Designing a minibinder against a DPANN retroviral-like aspartic protease

An aspartate on an exposed strand marked the centre of this site, offering a binder both its charge and its backbone. The target was a retroviral-like aspartic protease from the DPANN group, and the binder had 92 residues. All structures and binding effects here were model predictions, so experiments might show something different.

Target sequence: MPITFRYKKINRPAPLEPIHAPAIPITLIGRKEKLDVIALVDSGADVSAISKDLADILGVDLAGKQEEVVGIGGKVPSVRTRIDASIRNAHERYTFTLNVMVVLDEKIEFGILLGRRDFFENFDVTFRENEEKIILKKVPPRHDAVMRI

Starting binder: SEKPEELFKEVKEFIQEQRERFKDRPNMQRKLASQSYIANLIRNKPNSRYSFLYGPGISDDDIAEDESSDEEMIEALKYGNRLLDKLAKASQ

The predicted pose of the binder on its target:
Amino acid sequence: MPITFRYKKINRPAPLEPIHAPAIPITLIGRKEKLDVIALVDSGADVSAISKDLADILGVDLAGKQEEVVGIGGKVPSVRTRIDASIRNAHERYTFTLNVMVVLDEKIEFGILLGRRDFFENFDVTFRENEEKIILKKVPPRHDAVMRI
Amino acid sequence: SEKPEELFKEVKEFIQEQRERFKDRPNMQRKLASQSYIANLIRNKPNSRYSFLYGPGISDDDIAEDESSDEEMIEALKYGNRLLDKLAKASQ
């Protein structure tokens, strides 16, 4: 069964008007804490990303090699890590591992962006912009001997 | 209170009381942890886009749609959201 979420109204600092964005509730599971947060589903992002503030609260390991991620405004220093995540509604729950970049620039303070490499490999994503809804359909497991001819 | 530090203390005390009240409800613990995280963001970075991008982290609608929550949990989380709104206004 697909999971459908409404877009979220996101207020922005004046003079910017609010936007309605495809943000979804997601559980992030860290070593220190589990959090239910709102994550932006971003088909323009190659990889998923979390803020350093969120990574610190979750207790994720930041000891990995520092890399640079190209985003709007140029390169930002980051570290690869893994977090477990869960998405659900009343009837469905999906748990999966995200490989994420922790953005070390303290000025970037979004909770989490869900990118193509991990999230869109787990879900077929439909954006219904005029309805302001996002639909997630879990990609079924593949069984090469049975499922393929 | 109109003082951000007093409101921050009130928010954290309320959240901690609810964490104890609902200590055997993992769903509630995750949402209370989110409210605590948002309180920290508001206090530490009051003029950042975090103060308004996602509101209290989990919207009232998302709280109501989580079928693992009963009415007492929903009421407590909505009240926590109202305290976060007060803190955000006082911190501007």

Initially, binder R30, K31 and S34 in helix 2 gathered around that aspartate, target D36. Binder Y37 lay against a target helix, while acidic residues in and after helix 4 met target R6, K8 and R88. Each candidate was compared with the parent, meaning the best design up to that point. All substitutions were in the binder.

1. R19F+Y37E+G57S changed a salt bridge to target E33, a ring lying against target D53, L54 and I57, and a glycine grazing target V37 and I38. Predicted binding was reduced, and the parent stayed. No reliable binding mode emerged. A glutamate beside target D53 may have been repelled, but the substitutions were not tested separately.

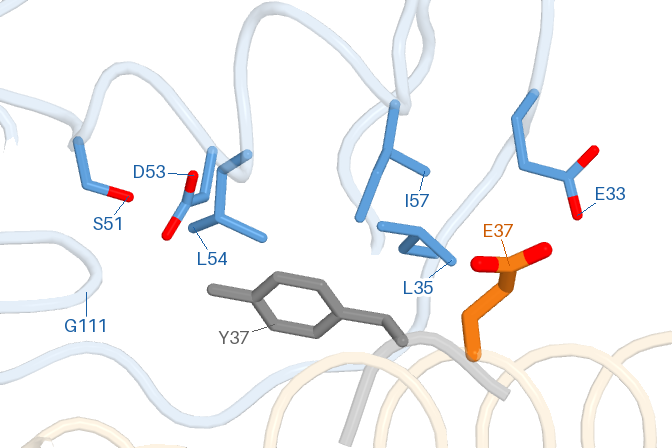
Y37E near target D53, L54 and I57, with the old side chain gray, the new one orange and target residues blue. These views use one predicted model apiece and draw its polar contacts as dashes; the discussion ignores those that don't recur across predictions.

2. P56M replaced a helix 3 proline that had no consistent contact with the target. The predicted effect was positive, and this became the parent. M56 formed a main-chain hydrogen bond with target I38, and binder Y37 reached target L35. Proline lacks an amide hydrogen, so replacing it probably let the backbone pair with the target strand.

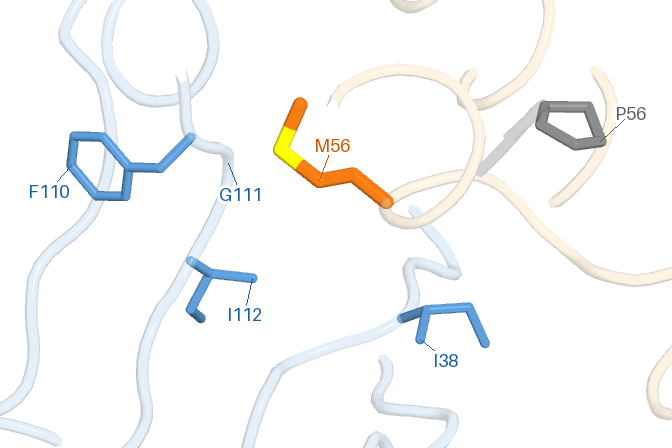
P56M near target I38, F110 and G111, with the old binder overlaid on the new pose.

3. R30D+G55N+S59F altered an arginine that held target D36 through both a salt bridge and a backbone hydrogen bond, and lay against target T27, K34 and L35. Binder G55 only brushed target I38, and S59 had no regular partner. A large predicted loss followed, and the candidate was dropped. It could not be placed with confidence. Putting an acid against target D36 was a likely cause, though the other changes may have contributed.

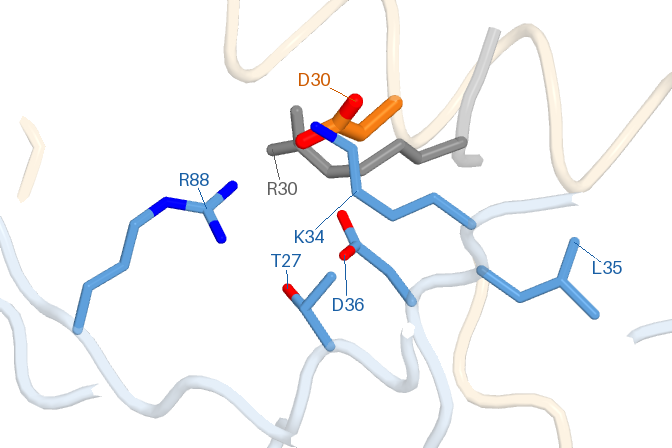
R30D beside target T27, K34, L35, D36 and R88.

4. K31N removed a helix 2 lysine that rested against target D36 and formed a salt bridge with it. The candidate was predicted to bind more weakly and was set aside. N31 hardly reached the aspartate, and binder R30 lost its backbone bond there. A new bridge from binder D66 to target R88 did not compensate, suggesting that lysine's length and charge mattered.

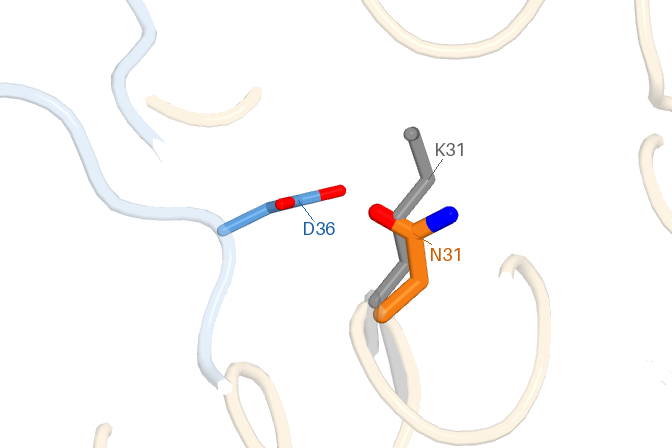
K31N beside target D36.

5. N47Y+S51L+G57I changed three loop residues. N47 had no lasting contact, S51 touched target N11 and R12 and hydrogen-bonded to the former's backbone, and G57 skimmed target I38. The predicted effect was negative, so the parent remained. Y47 engaged target E109, but L51 found no partner, and the bonds from binder R19 to target E33 and from binder R30 to the target D36 backbone disappeared. Those losses apparently outweighed the additions.

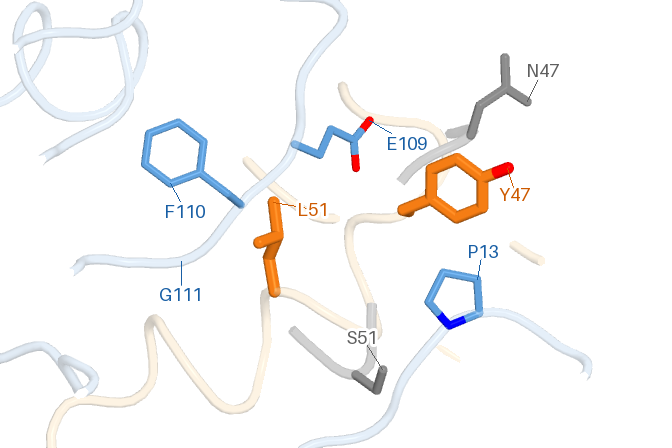
S51L+N47Y near target P13, E109 and F110, with the old binder overlaid on the new pose.

6. I58L reshaped a loop side chain resting on target D36. Predicted binding improved, and the substitution was kept. L58 touched both target D36 and I38, while binder D66 gained a salt bridge to target R88. Moving the branch point away from the backbone probably gave a better fit along the strand.

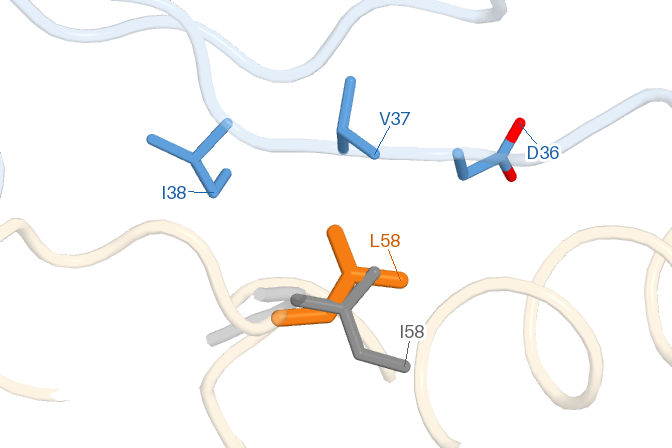
I58L against target D36, V37 and I38.

7. In M28A+Y37F+S51G, only the tyrosine had been in steady contact, with target L35, D53, L54 and I57. The result was a predicted gain, and all three were carried forward. F37 retained the contacts with target D53, L54 and I57, A28 made none, and G51 grazed target I10 and N11. Binder R30 gained a hydrogen bond to target T27, while binder F52 and L58 reached target F110 and V37, respectively. The interface may have settled more snugly, but no single substitution could be credited.

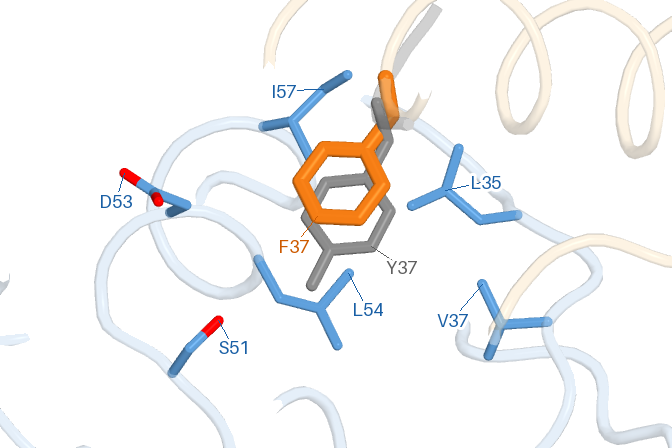
Y37F among target L35, D53, L54 and I57.

8. S34I+K45R+M56E changed residues that hydrogen-bonded to the target backbone at D36, E106 and I38, respectively. K45 also paired with target D53, and M56 lay against target G111. Predicted binding was sharply reduced, and nothing was kept. With no dependable pose, the cause was uncertain. Isoleucine could not supply serine's hydroxyl, and glutamate may have been poorly suited to a largely nonpolar spot.

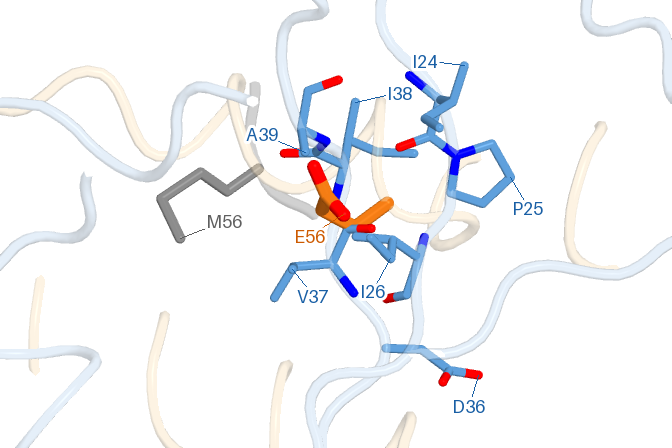
M56E near target V37, I38 and A39, overlaid on the parent's pose.

9. A33Y+Y50F+M56L replaced an alanine touching target E33, a tyrosine without a stable partner, and the methionine at target I38 and G111. Predicted binding was essentially unchanged, so the parent stayed. L56 preserved both contacts and added target V37, while Y33 extended to target L35 and I57. The extra packing may have been offset by lost polar contacts with target T27, R88 and E109.

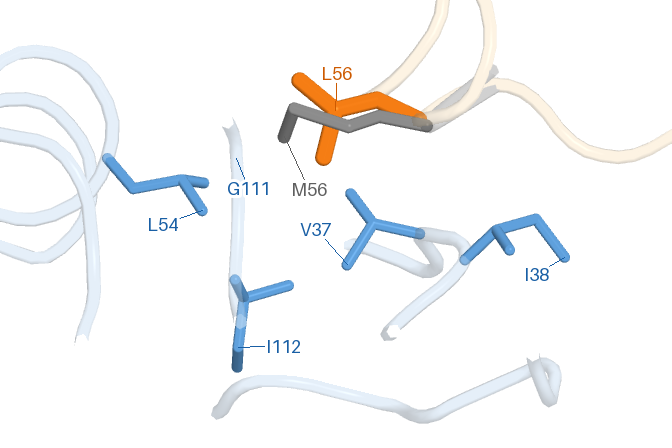
M56L beside target V37, I38 and G111.

10. G57L+D61E+S68E involved lightly engaged positions: G57 brushed target I38, D61 brushed target R6, and S68 had no persistent contact. This candidate was predicted to bind more tightly and became the parent. L57 and E61 remained marginal, whereas E68 formed a salt bridge with target R88. That pairing was a plausible explanation, although it was not isolated and packing also increased at target L35 and P13.

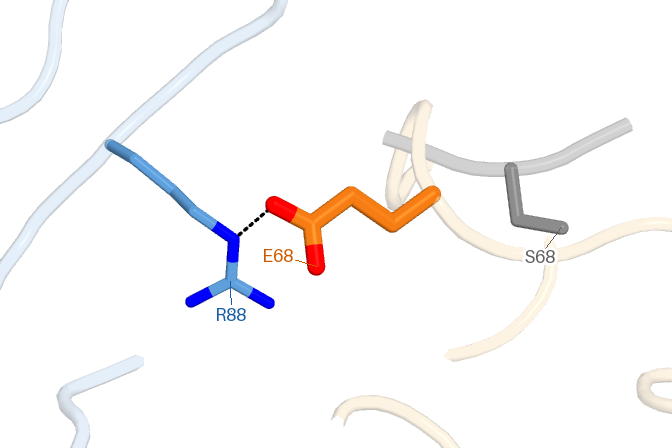
S68E beside target R88.

11. F37K+S48I+Y50Q removed the ring on target D53, L54 and I57, a hydrogen bond to target E109, and a tyrosine now lying against target R12 and P13. It gave a predicted loss and was discarded. K37 touched only target I57, forming no bridge to the nearby aspartate. I48 leaned on target E109, and Q50 disengaged. The loss of aromatic packing at two places probably contributed.

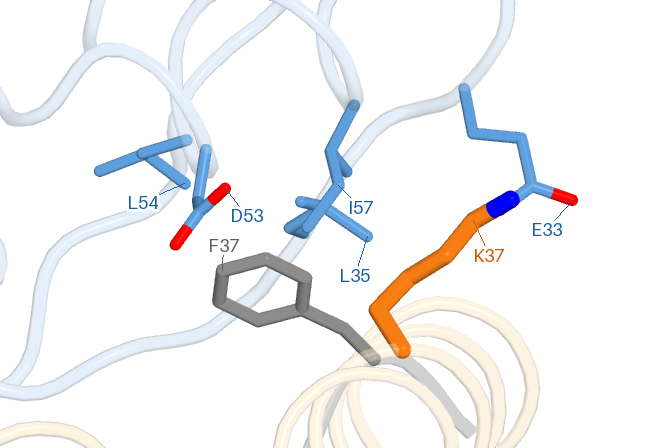
F37K near target L35, D53, L54 and I57.

12. F37Y+L57P+D66N changed the same ring, a leucine just reaching target I38, and an aspartate that bridged to target R88 while sitting near the like-charged target D36. The predicted effect was negative, leaving the parent in place. The binder shifted, Y37 touched target L35 instead of D53, and N66 had no steady partner. The added hydroxyl, the constrained loop or the missing charge could each have been responsible.

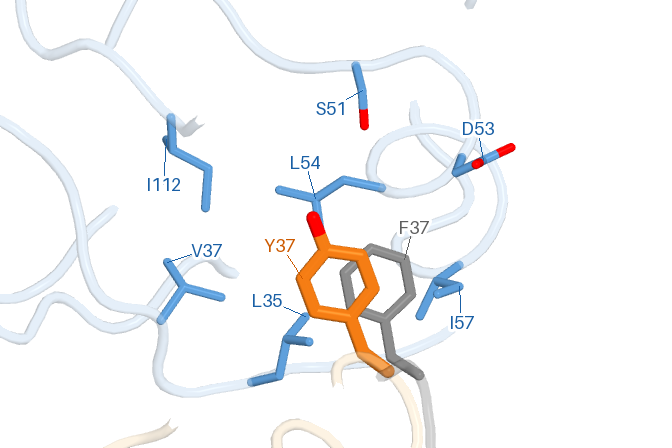
F37Y among target L35, D53, L54 and I57.

13. K31Y+G55H+L58F put rings in place of the lysine paired with target D36, a glycine grazing target I38, and the leucine lying along target D36, V37 and I38. The candidate was predicted to bind far more weakly and was not retained. No convincing complex emerged. Losing the lysine had already been unfavorable alone, and extra bulk may have crowded the strand.

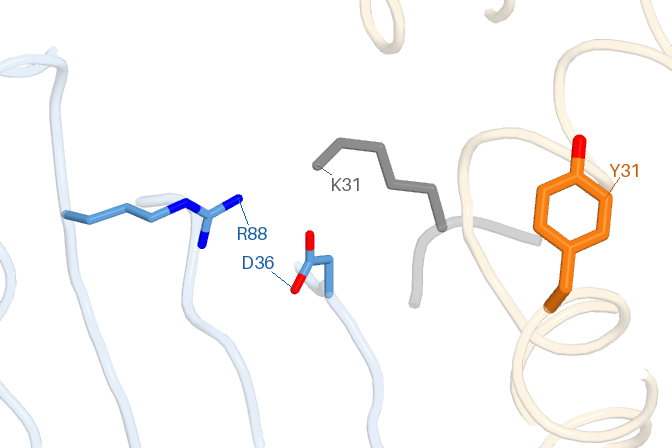
K31Y near target D36 and R88, overlaid on the parent's pose.

14. F52V+M56T+E65Y altered a ring on target E109 and F110, the methionine at target I38 and G111, and a salt bridge to target R6. Predicted binding was reduced, and the parent was kept. T56 held the backbone bond but lost target G111, V52 fell out of contact, and Y65 only skimmed target T4. Binder S59 and D62 also lost their bonds to target R6. The backbone bond apparently could not make up for less packing and charge pairing.

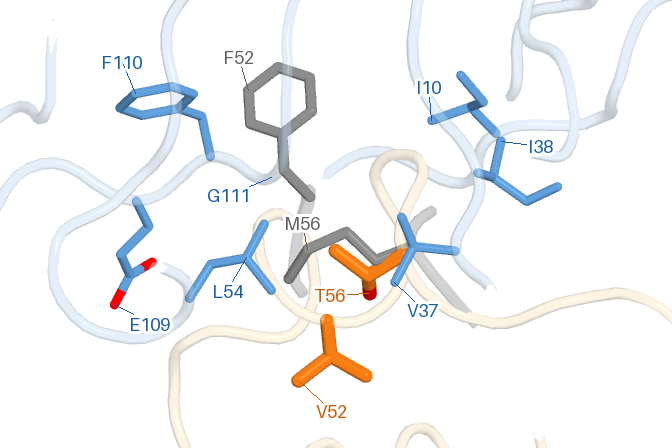
M56T+F52V near target I38, E109, F110 and G111.

15. S34R+D62T+D66R replaced the serine bonded to the target D36 backbone, the acid paired with target R6 and K8, and the acid paired with target R88. The predicted loss was large, and the candidate was rejected. Its placement was uncertain. Arginine may have been too bulky at position 34, and the other changes removed charges that complemented the target's basic residues.

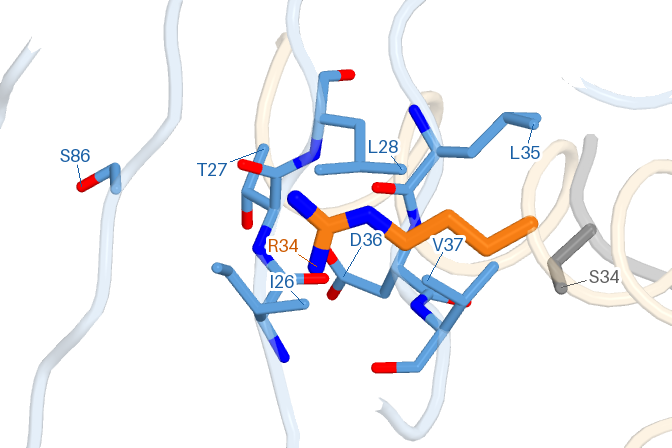
S34R near target L35, D36 and V37, overlaid on the parent's pose.

The best design was candidate 10, which carried M28A+Y37F+S51G+P56M+G57L+I58L+D61E+S68E relative to the start. Its predicted binding was greatly improved over the starting binder, and its interface was modelled with confidence.

Final binder: SEKPEELFKEVKEFIQEQRERFKDRPNAQRKLASQSFIANLIRNKPNSRYGFLYGMLLSDEDIAEDEESDEEMIEALKYGNRLLDKLAKASQ

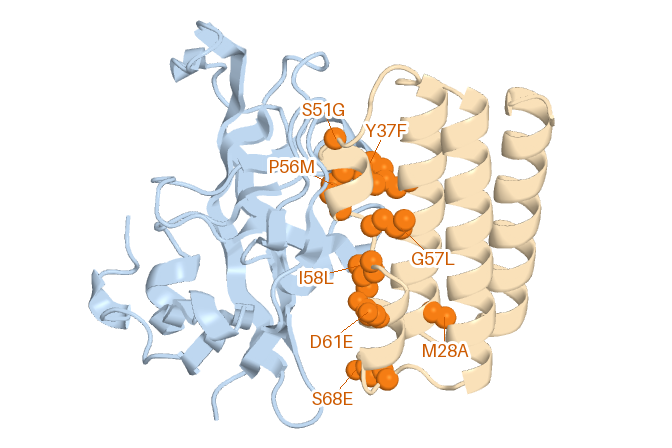
The final complex, with the target pale blue, the binder pale orange and side chains that differ from the start shown as orange spheres.

Overall, the predictions favored a binder that engaged both the backbone and side chains of the target strand around D36. That meant long, positive side chains at binder positions 30 and 31, a small hydrogen-bonding serine at 34, and leucine at 58. Position 56 appeared to need a free backbone amide and a sizeable nonpolar side chain, such as methionine or leucine. Only positions 31, 56 and 58 were tested alone, so the other preferences were more tentative.

Around that core, the predictions favored phenylalanine at binder 37 against target L54 and I57, an aromatic ring at 52 against target F110, and acids at 62, 65, 66 and 68 facing target R6, K8 and R88. They disfavored proline at 56, as well as combinations that put an acid at 30, a charge at 37 or extra bulk at 34 and 58, or that stripped acids from the face meeting the target's basic residues.